Nanobody design against a DUF4258 domain-containing protein from Hyphomicrobiales

Target: MTPAKGAAFHFTNHALAMMAERSIAREWVERTLLEPEHVEPDPRHAAVLRAFRPLPERDGRVLRVVYRHVDTHFHVITMFLDRGRSK

Starting nanobody (both chains numbered sequentially): QVQLVESGGGLVQAGDSLRLSCAASGRTLLIQDTAWFRQAPGKEREFVAAIRLIGGTTYYADSVRGRFTISKDNAKNTVNLRMNSLKSEDTAIYYCAARSSANAARARNPEGYKYWGQGTQVTVSS

Predicted complex (target, then binder):
Amino acid sequence: MTPAKGAAFHFTNHALAMMAERSIAREWVERTLLEPEHVEPDPRHAAVLRAFRPLPERDGRVLRVVYRHVDTHFHVITMFLDRGRSK
Amino acid sequence: QVQLVESGGGLVQAGDSLRLSCAASGRTLLIQDTAWFRQAPGKEREFVAAIRLIGGTTYYADSVRGRFTISKDNAKNTVNLRMNSLKSEDTAIYYCAARSSANAARARNPEGYKYWGQGTQVTVSS
């Protein structure tokens, strides 16, 4: 569980590369983790979670953030921008 | 995946206070919101109060505002409902519920909640 204000986020080098490649703002990732529309476990790895939130900045396309918790921190593994459909 | 267990119900007199607790276990990192609902005999389940676990935003039904307080203890994975100035119309089974969404528009709707406890009876006698 992570507090809303002052929440800590750690991005892997892969996640930073994907953000640059896919033009995904850090603020969108943080907002998706702090106020998700939906959270579910990753089907392959029980400790890994997937958070989903539509982005108004991208015409309602859904951002999916793949992450895990380490202590009180969000550790961001990767993310995807779906083509306008949520799961 | 997530189990919720309510405690603290009982028989009290009008004007008394009670504290309900909801203990969460299992995959508790999925929980984004926890809420209390109640159901009196012959009535539909109604919203009482909810708390957003990140940030601590609270929501109250008008019928309990000012009398009931919802709070969280993240270290114990518990959510509590302090019920003051109890009235006979507060008599009901109280259910703890949790959901994996932070969508505020669904916070008061029981269909927005995936995980439910078994309920605890609160009886307020005159």

All structures and binding effects were computed, not measured.

Round 1. Glycine 55 to leucine replaced a binder CDR2 residue that only grazed the target's Ala4. Predicted binding improved, making this the running best. Leu55 lay against target Ala4, Leu34 and Glu35, and binder Ile54 reached Leu34, although binder Arg52 lost its hydrogen bond to that residue's backbone. The added nonpolar surface probably outweighed the loss.

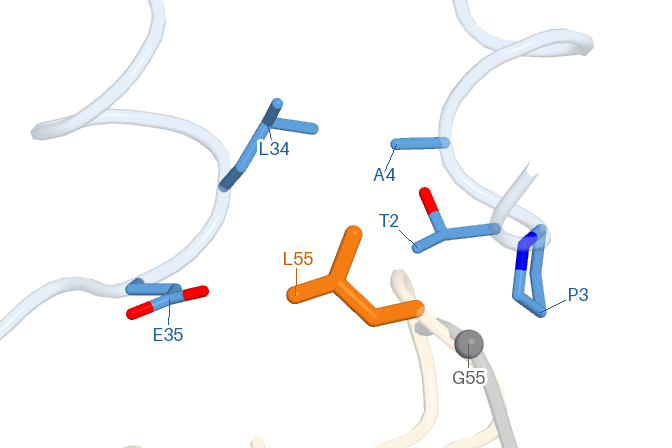
Glycine 55 to leucine near Ala4, Leu34 and Glu35, with the old side chain gray, the new orange and target residues blue. Each close-up shows one of several predicted models, with close polar atoms joined by dashes; the text follows the consensus of the predictions, so the two can differ.

Round 2. The swaps were arginine 52 to tyrosine, leucine 55 to isoleucine and serine 100 to tryptophan. Arg52 had formed a salt bridge with target Glu35, Leu55 had covered the Leu34 patch, and Ser100 in CDR3 had hydrogen-bonded backbone to backbone with target Val39. Introducing them sharply decreased predicted affinity. No reliable placement emerged; lost charge or tryptophan's bulk may have been responsible.

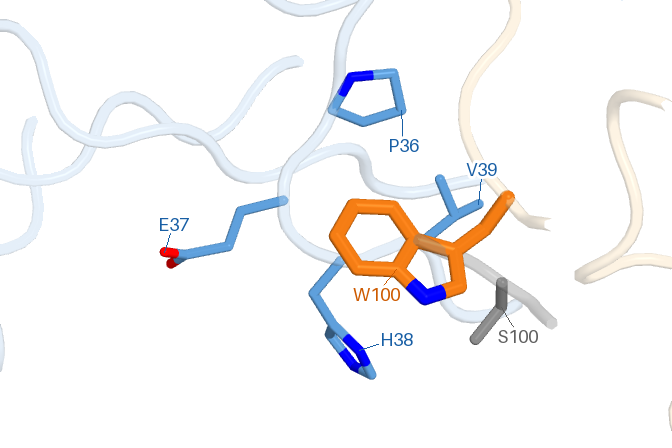
Serine 100 to tryptophan near target His38 and Val39.

Round 3. Serine 101 to glycine and asparagine 103 to aspartate altered CDR3 residues that hydrogen-bonded to target Glu37, the serine through the glutamate's backbone. The result was a looser predicted binder than the running best. Both replacements only skimmed the target. Glycine lacks a hydroxyl and aspartate shares Glu37's charge, so either could have contributed.

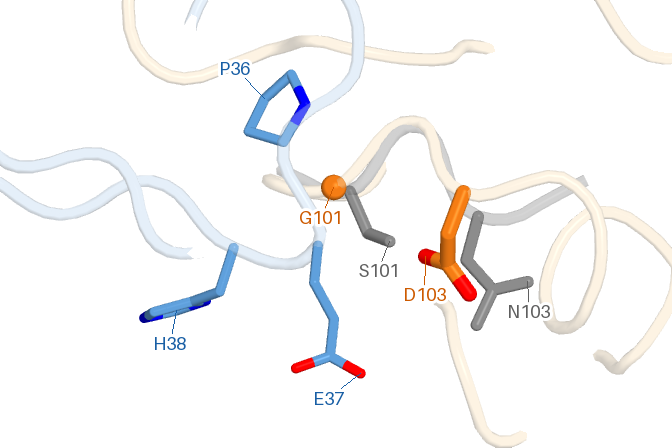
Serine 101 to glycine and asparagine 103 to aspartate near target Glu37.

Round 4. Glutamine 32 to phenylalanine changed a CDR1 residue resting against target Pro36 and Val39. With it in place, the modelled binder badly underperformed the running best. Its position became uncertain, perhaps because a rigid ring could not fit where flexible glutamine had.

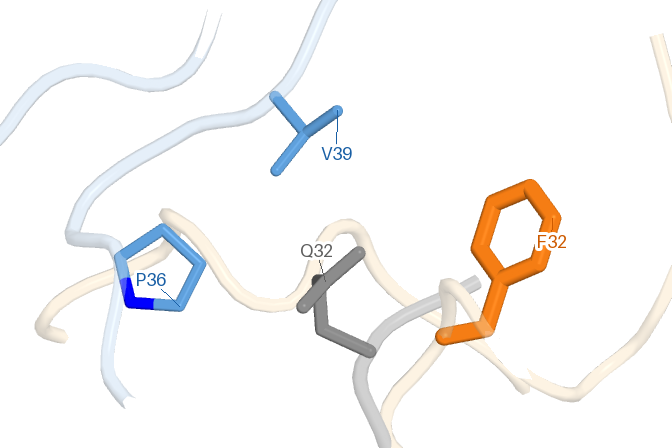
Glutamine 32 to phenylalanine, overlaid on the earlier pose near target Pro36 and Val39.

Round 5. Arginine 52 to isoleucine and serine 100 to alanine revisited the partners of target Glu35 and Val39. Relative to the running best, they greatly weakened the predicted association, leaving no trustworthy binding geometry. Alanine can still make backbone hydrogen bonds, so suspicion fell on the lost charge at 52, though neither swap was isolated.

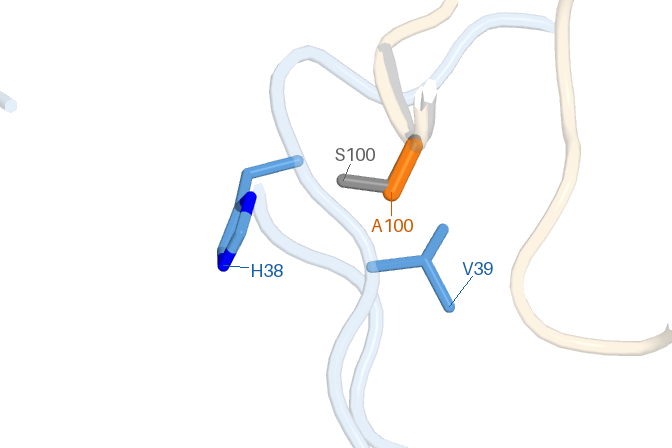
Serine 100 to alanine, overlaid on the earlier pose near target His38 and Val39.

Round 6. Leucine 29 to aspartate, arginine 52 to lysine and glycine 112 to asparagine came together. Leu29 in CDR1 had touched target His69, Arg52 had paired with Glu35, and Gly112 in CDR3 had no steady contact. Computed binding improved, and all three were kept. Asp29 met target Leu49, Lys52 preserved the salt bridge and Asn112 stayed clear, while binder Arg27 left target Pro41. These contacts did not explain the gain.

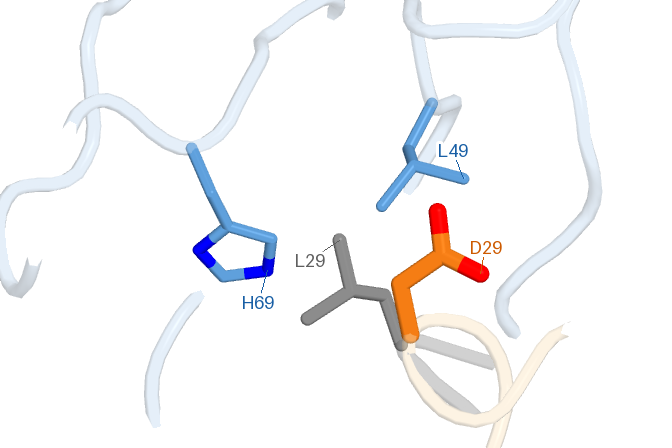
Leucine 29 to aspartate near target Leu49 and His69.

Round 7. Lysine 52 to asparagine and leucine 55 to glycine changed the residues facing target Glu35 and the adjoining Ala4 and Leu34. Introducing them decreased predicted affinity. Asn52 only brushed Leu34 and Gly55 only Thr2. Binder Ala102 gained contact with target Pro36, apparently too little to offset the lost salt bridge and nonpolar cover.

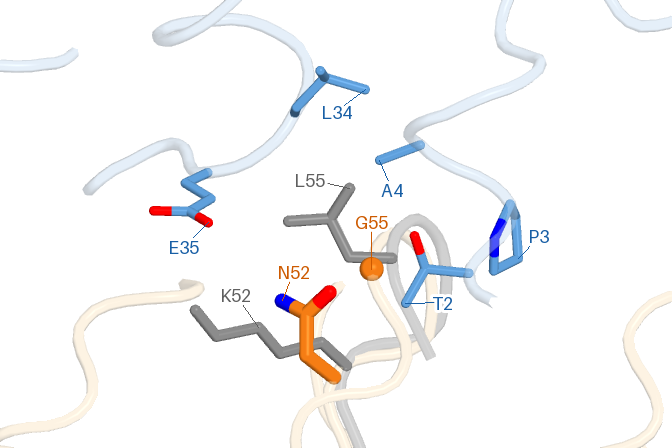
Lysine 52 to asparagine and leucine 55 to glycine near target Ala4, Leu34 and Glu35.

Round 8. Next came leucine 30 to isoleucine and serine 100 to tyrosine. Leu30 in CDR1 had lain against target Glu40 and Pro41, and Ser100 had paired with Val39's backbone. The variant was predicted to bind more loosely than the running best. Ile30 shifted to Val39, Tyr100 kept the backbone bond while leaning on His38, and binder Arg27 regained Pro41. Isoleucine's branching or tyrosine's size may have fitted poorly.

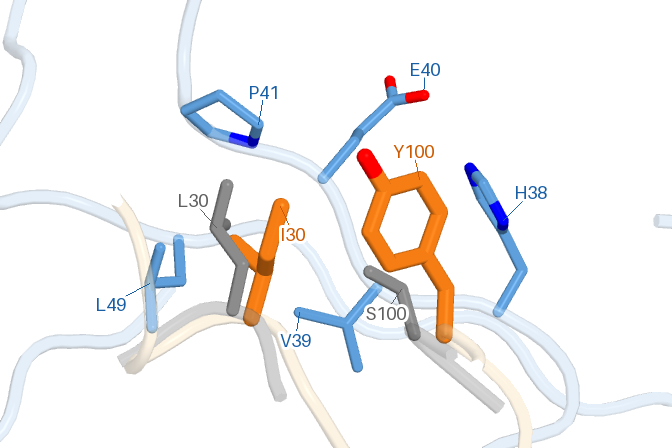
Leucine 30 to isoleucine and serine 100 to tyrosine along target His38 to Pro41.

Round 9. Arginine 27 to serine, leucine 30 to phenylalanine and serine 101 to threonine were combined. Arg27 in CDR1 and Ser101 had hydrogen-bonded to the backbones of target Ala46 and Glu37, respectively, while Leu30 touched Glu40 and Pro41. The modelled binder fell far short of the running best. Ser27 made no lasting contact, Phe30 met Val39 and Pro41, and Thr101 touched Glu37 and His38 without the hydrogen bond. Binder Ser100 gained a bond to His38, but Ala102 left Glu35 and Asn103 left Glu37, suggesting a dislodged CDR3.

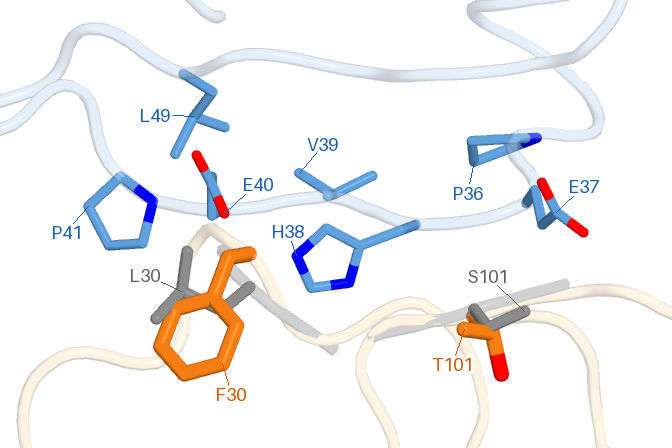
Leucine 30 to phenylalanine and serine 101 to threonine along target Pro36 to Pro41.

Round 10. Aspartate 29 to methionine, lysine 52 to asparagine and serine 100 to tyrosine altered the partners of target Leu49, Glu35 and Val39, respectively. Relative to the running best, they severely weakened the computed association. The binder could not be placed reliably. The latter two swaps had appeared in weaker variants before, and their costs may have compounded.

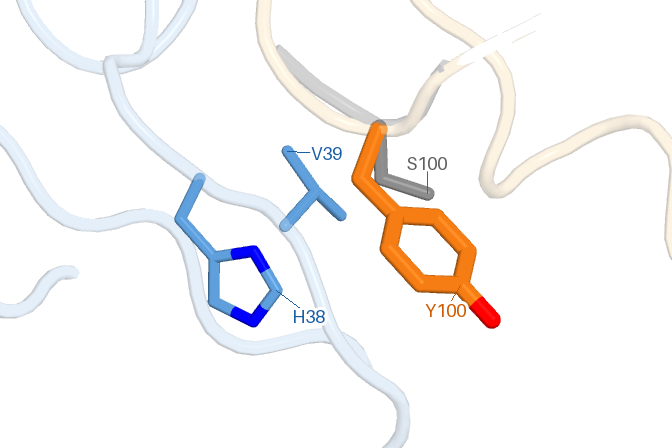
Serine 100 to tyrosine, overlaid on the earlier pose near target His38 and Val39.

Round 11. Serine 100 to asparagine and arginine 106 to lysine changed CDR3's backbone link to target Val39 and its salt bridge to Glu37. Predicted binding improved, and both entered the running best. Each new residue retained its predecessor's interaction, so the contacts left the gain unexplained.

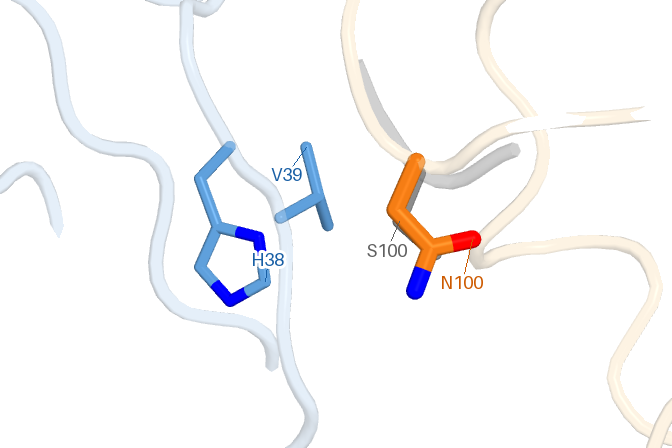
Serine 100 to asparagine near target His38 and Val39.

Round 12. Aspartate 33 to threonine in CDR1 and arginine 99 to glutamine in CDR3 replaced residues with no steady target contact. Introducing them increased predicted affinity, and both were carried forward. Neither engaged the target, but binder Ala102 now rested on target Pro36, hinting at an indirect effect on loop shape.

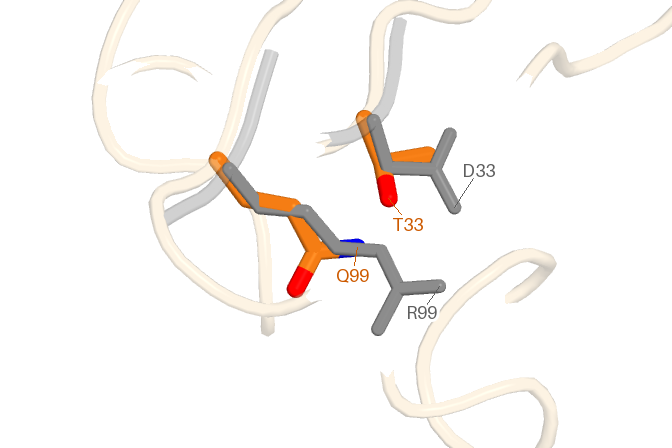
Aspartate 33 to threonine and arginine 99 to glutamine, with no target residue close enough to draw.

Round 13. Asparagine 100 to threonine changed a residue that by now supplemented its backbone pairing with another hydrogen bond to target Val39's backbone. The variant was predicted to bind about as tightly as the running best and was not kept. Thr100 retained the pairing and traded the extra bond for one to His38, while binder Leu55 left Ala4. Either compact polar residue seemed adequate.

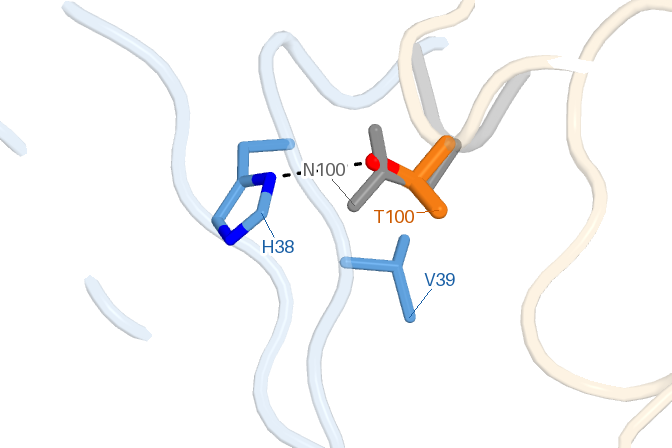
Asparagine 100 to threonine near target His38 and Val39.

Round 14. The swaps were leucine 30 to methionine, lysine 52 to arginine and leucine 55 to glutamate. Leu30 had touched target Glu40 and Pro41, Lys52 had paired with Glu35, and Leu55 had covered Ala4, Leu34 and Glu35. With these in place, the modelled binder greatly underperformed the running best. Met30 added Val39 to its contacts and Arg52 kept the salt bridge, but Glu55 gave up the nonpolar contacts and sat near Glu35. That pairing of like charges was the likeliest cause.

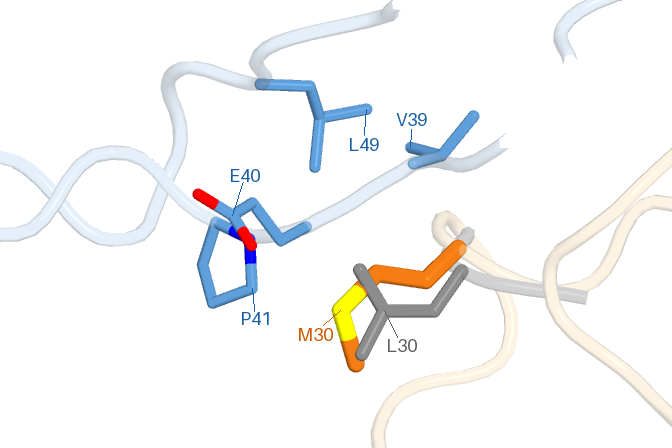
Leucine 30 to methionine near target Val39, Glu40 and Pro41.

Round 15. Leucine 30 to phenylalanine, lysine 52 to phenylalanine and serine 101 to glycine changed the partners of target Glu40 and Pro41, of Glu35, and of Glu37's backbone, respectively. Relative to the running best, they weakened the predicted association. Phe30 met Val39 and Pro41, while Phe52 and Gly101 made only glancing contact. Binder Arg27 gained Pro41 and Ala102 slipped off Pro36. The lost polar interactions probably mattered.

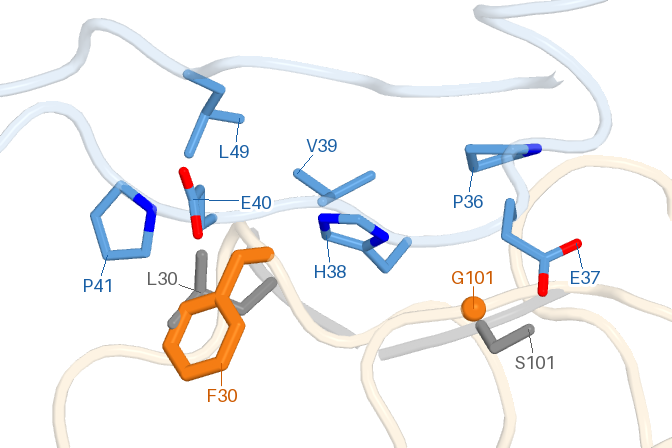
Leucine 30 to phenylalanine and serine 101 to glycine along target Pro36 to Pro41.

Round 16. Arginine 27 to leucine replaced the residue hydrogen-bonded to target Ala46's backbone. Predicted binding held roughly steady, and the running best stood. Leu27 made no lasting contact, binder Asp29 moved from Leu49 to His69, and Leu30 reached Val39. The Ala46 bond therefore seemed dispensable.

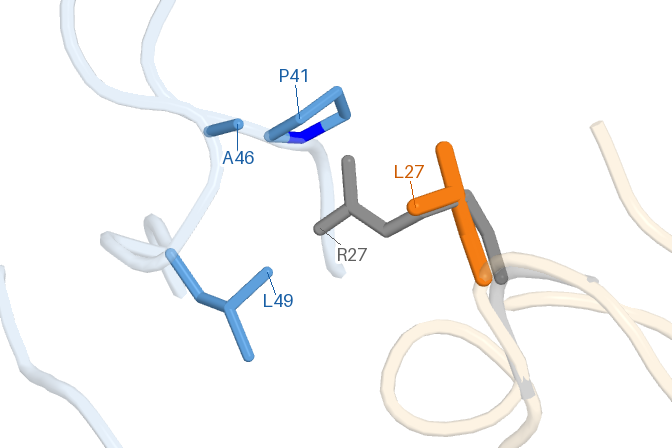
Arginine 27 to leucine near target Pro41, Ala46 and Leu49.

Round 17. Asparagine 103 to tyrosine changed a residue that touched and hydrogen-bonded to target Glu37. Introducing it left predicted affinity essentially unchanged, and it was not adopted. Tyr103 spread across target Pro36, Glu37 and Arg53, its broader contact perhaps compensating for the lost bond.

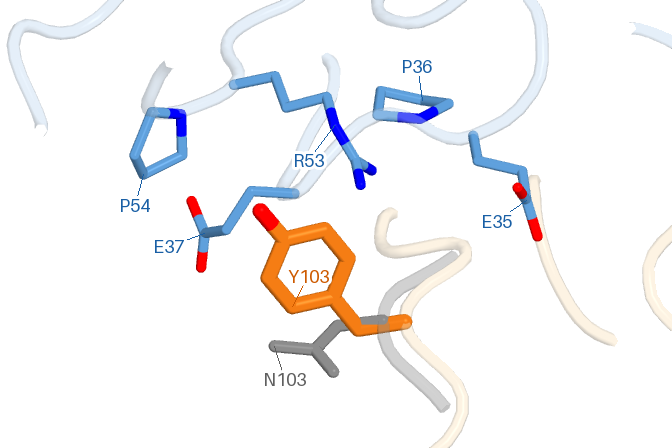
Asparagine 103 to tyrosine near target Pro36, Glu37 and Arg53.

Round 18. Leucine 53 to arginine and glycine 56 to alanine, at CDR2 positions without steady contacts, accompanied asparagine 100 to histidine at the link to target Val39. The result was a looser predicted binder than the running best. His100 kept the Val39 bonds and touched His38. The binder's Arg53 and Ala56 stayed clear, and Leu55 lost Ala4. A reshaped CDR2 or crowding at 100 was possible, but the cause remained unclear.

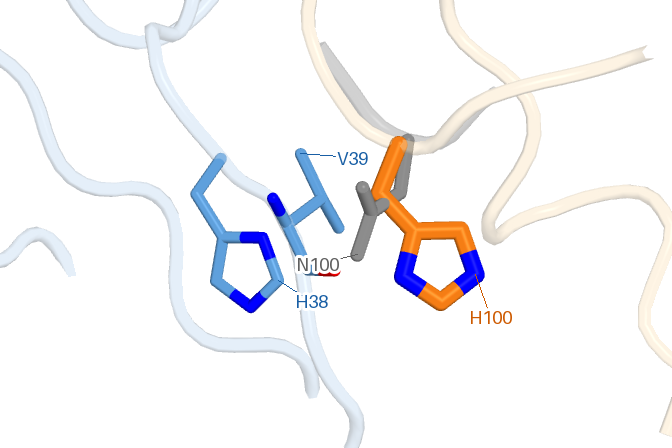
Asparagine 100 to histidine near target His38 and Val39.

The overall best came from round 12 and carried Asp29, Thr33, Lys52, Leu55, Gln99, Asn100, Lys106 and Asn112. It was predicted to bind far better than the start, with a confidently modelled interface.

Final nanobody: QVQLVESGGGLVQAGDSLRLSCAASGRTDLIQTTAWFRQAPGKEREFVAAIKLILGTTYYADSVRGRFTISKDNAKNTVNLRMNSLKSEDTAIYYCAAQNSANAAKARNPENYKYWGQGTQVTVSS

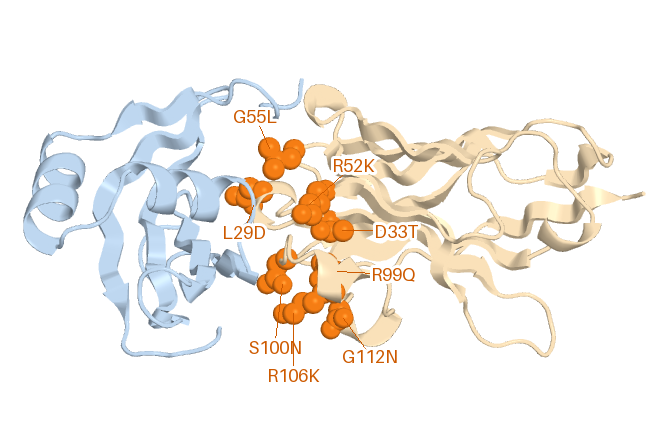
The final complex, with the target pale blue, the binder pale orange and side chains differing from the start as orange spheres.

The predictions favored a binder that followed the target from Leu34 to Pro41. They favored positive residues at binder positions 52 and 106 to meet Glu35 and Glu37, and nonpolar Ile54 and Leu55 over Leu34 and its neighbors Phe74 and Ala4. In CDR3, position 100 paired with Val39's backbone and suited compact, polar asparagine or threonine. Ser101 and Ala102 bonded to the backbones of Glu37 and Pro36, and position 103 accepted asparagine or tyrosine. In CDR1, the predictions favored keeping Leu30 and Gln32, while Arg27 was replaceable.

The clearest thing to avoid was phenylalanine at 32. Predicted binding also fell in variants with acidic residues at 55 or 103, a neutral residue at 52, a ring at 100, or replacements for Leu30 or Ser101, although those swaps were only ever tested alongside others.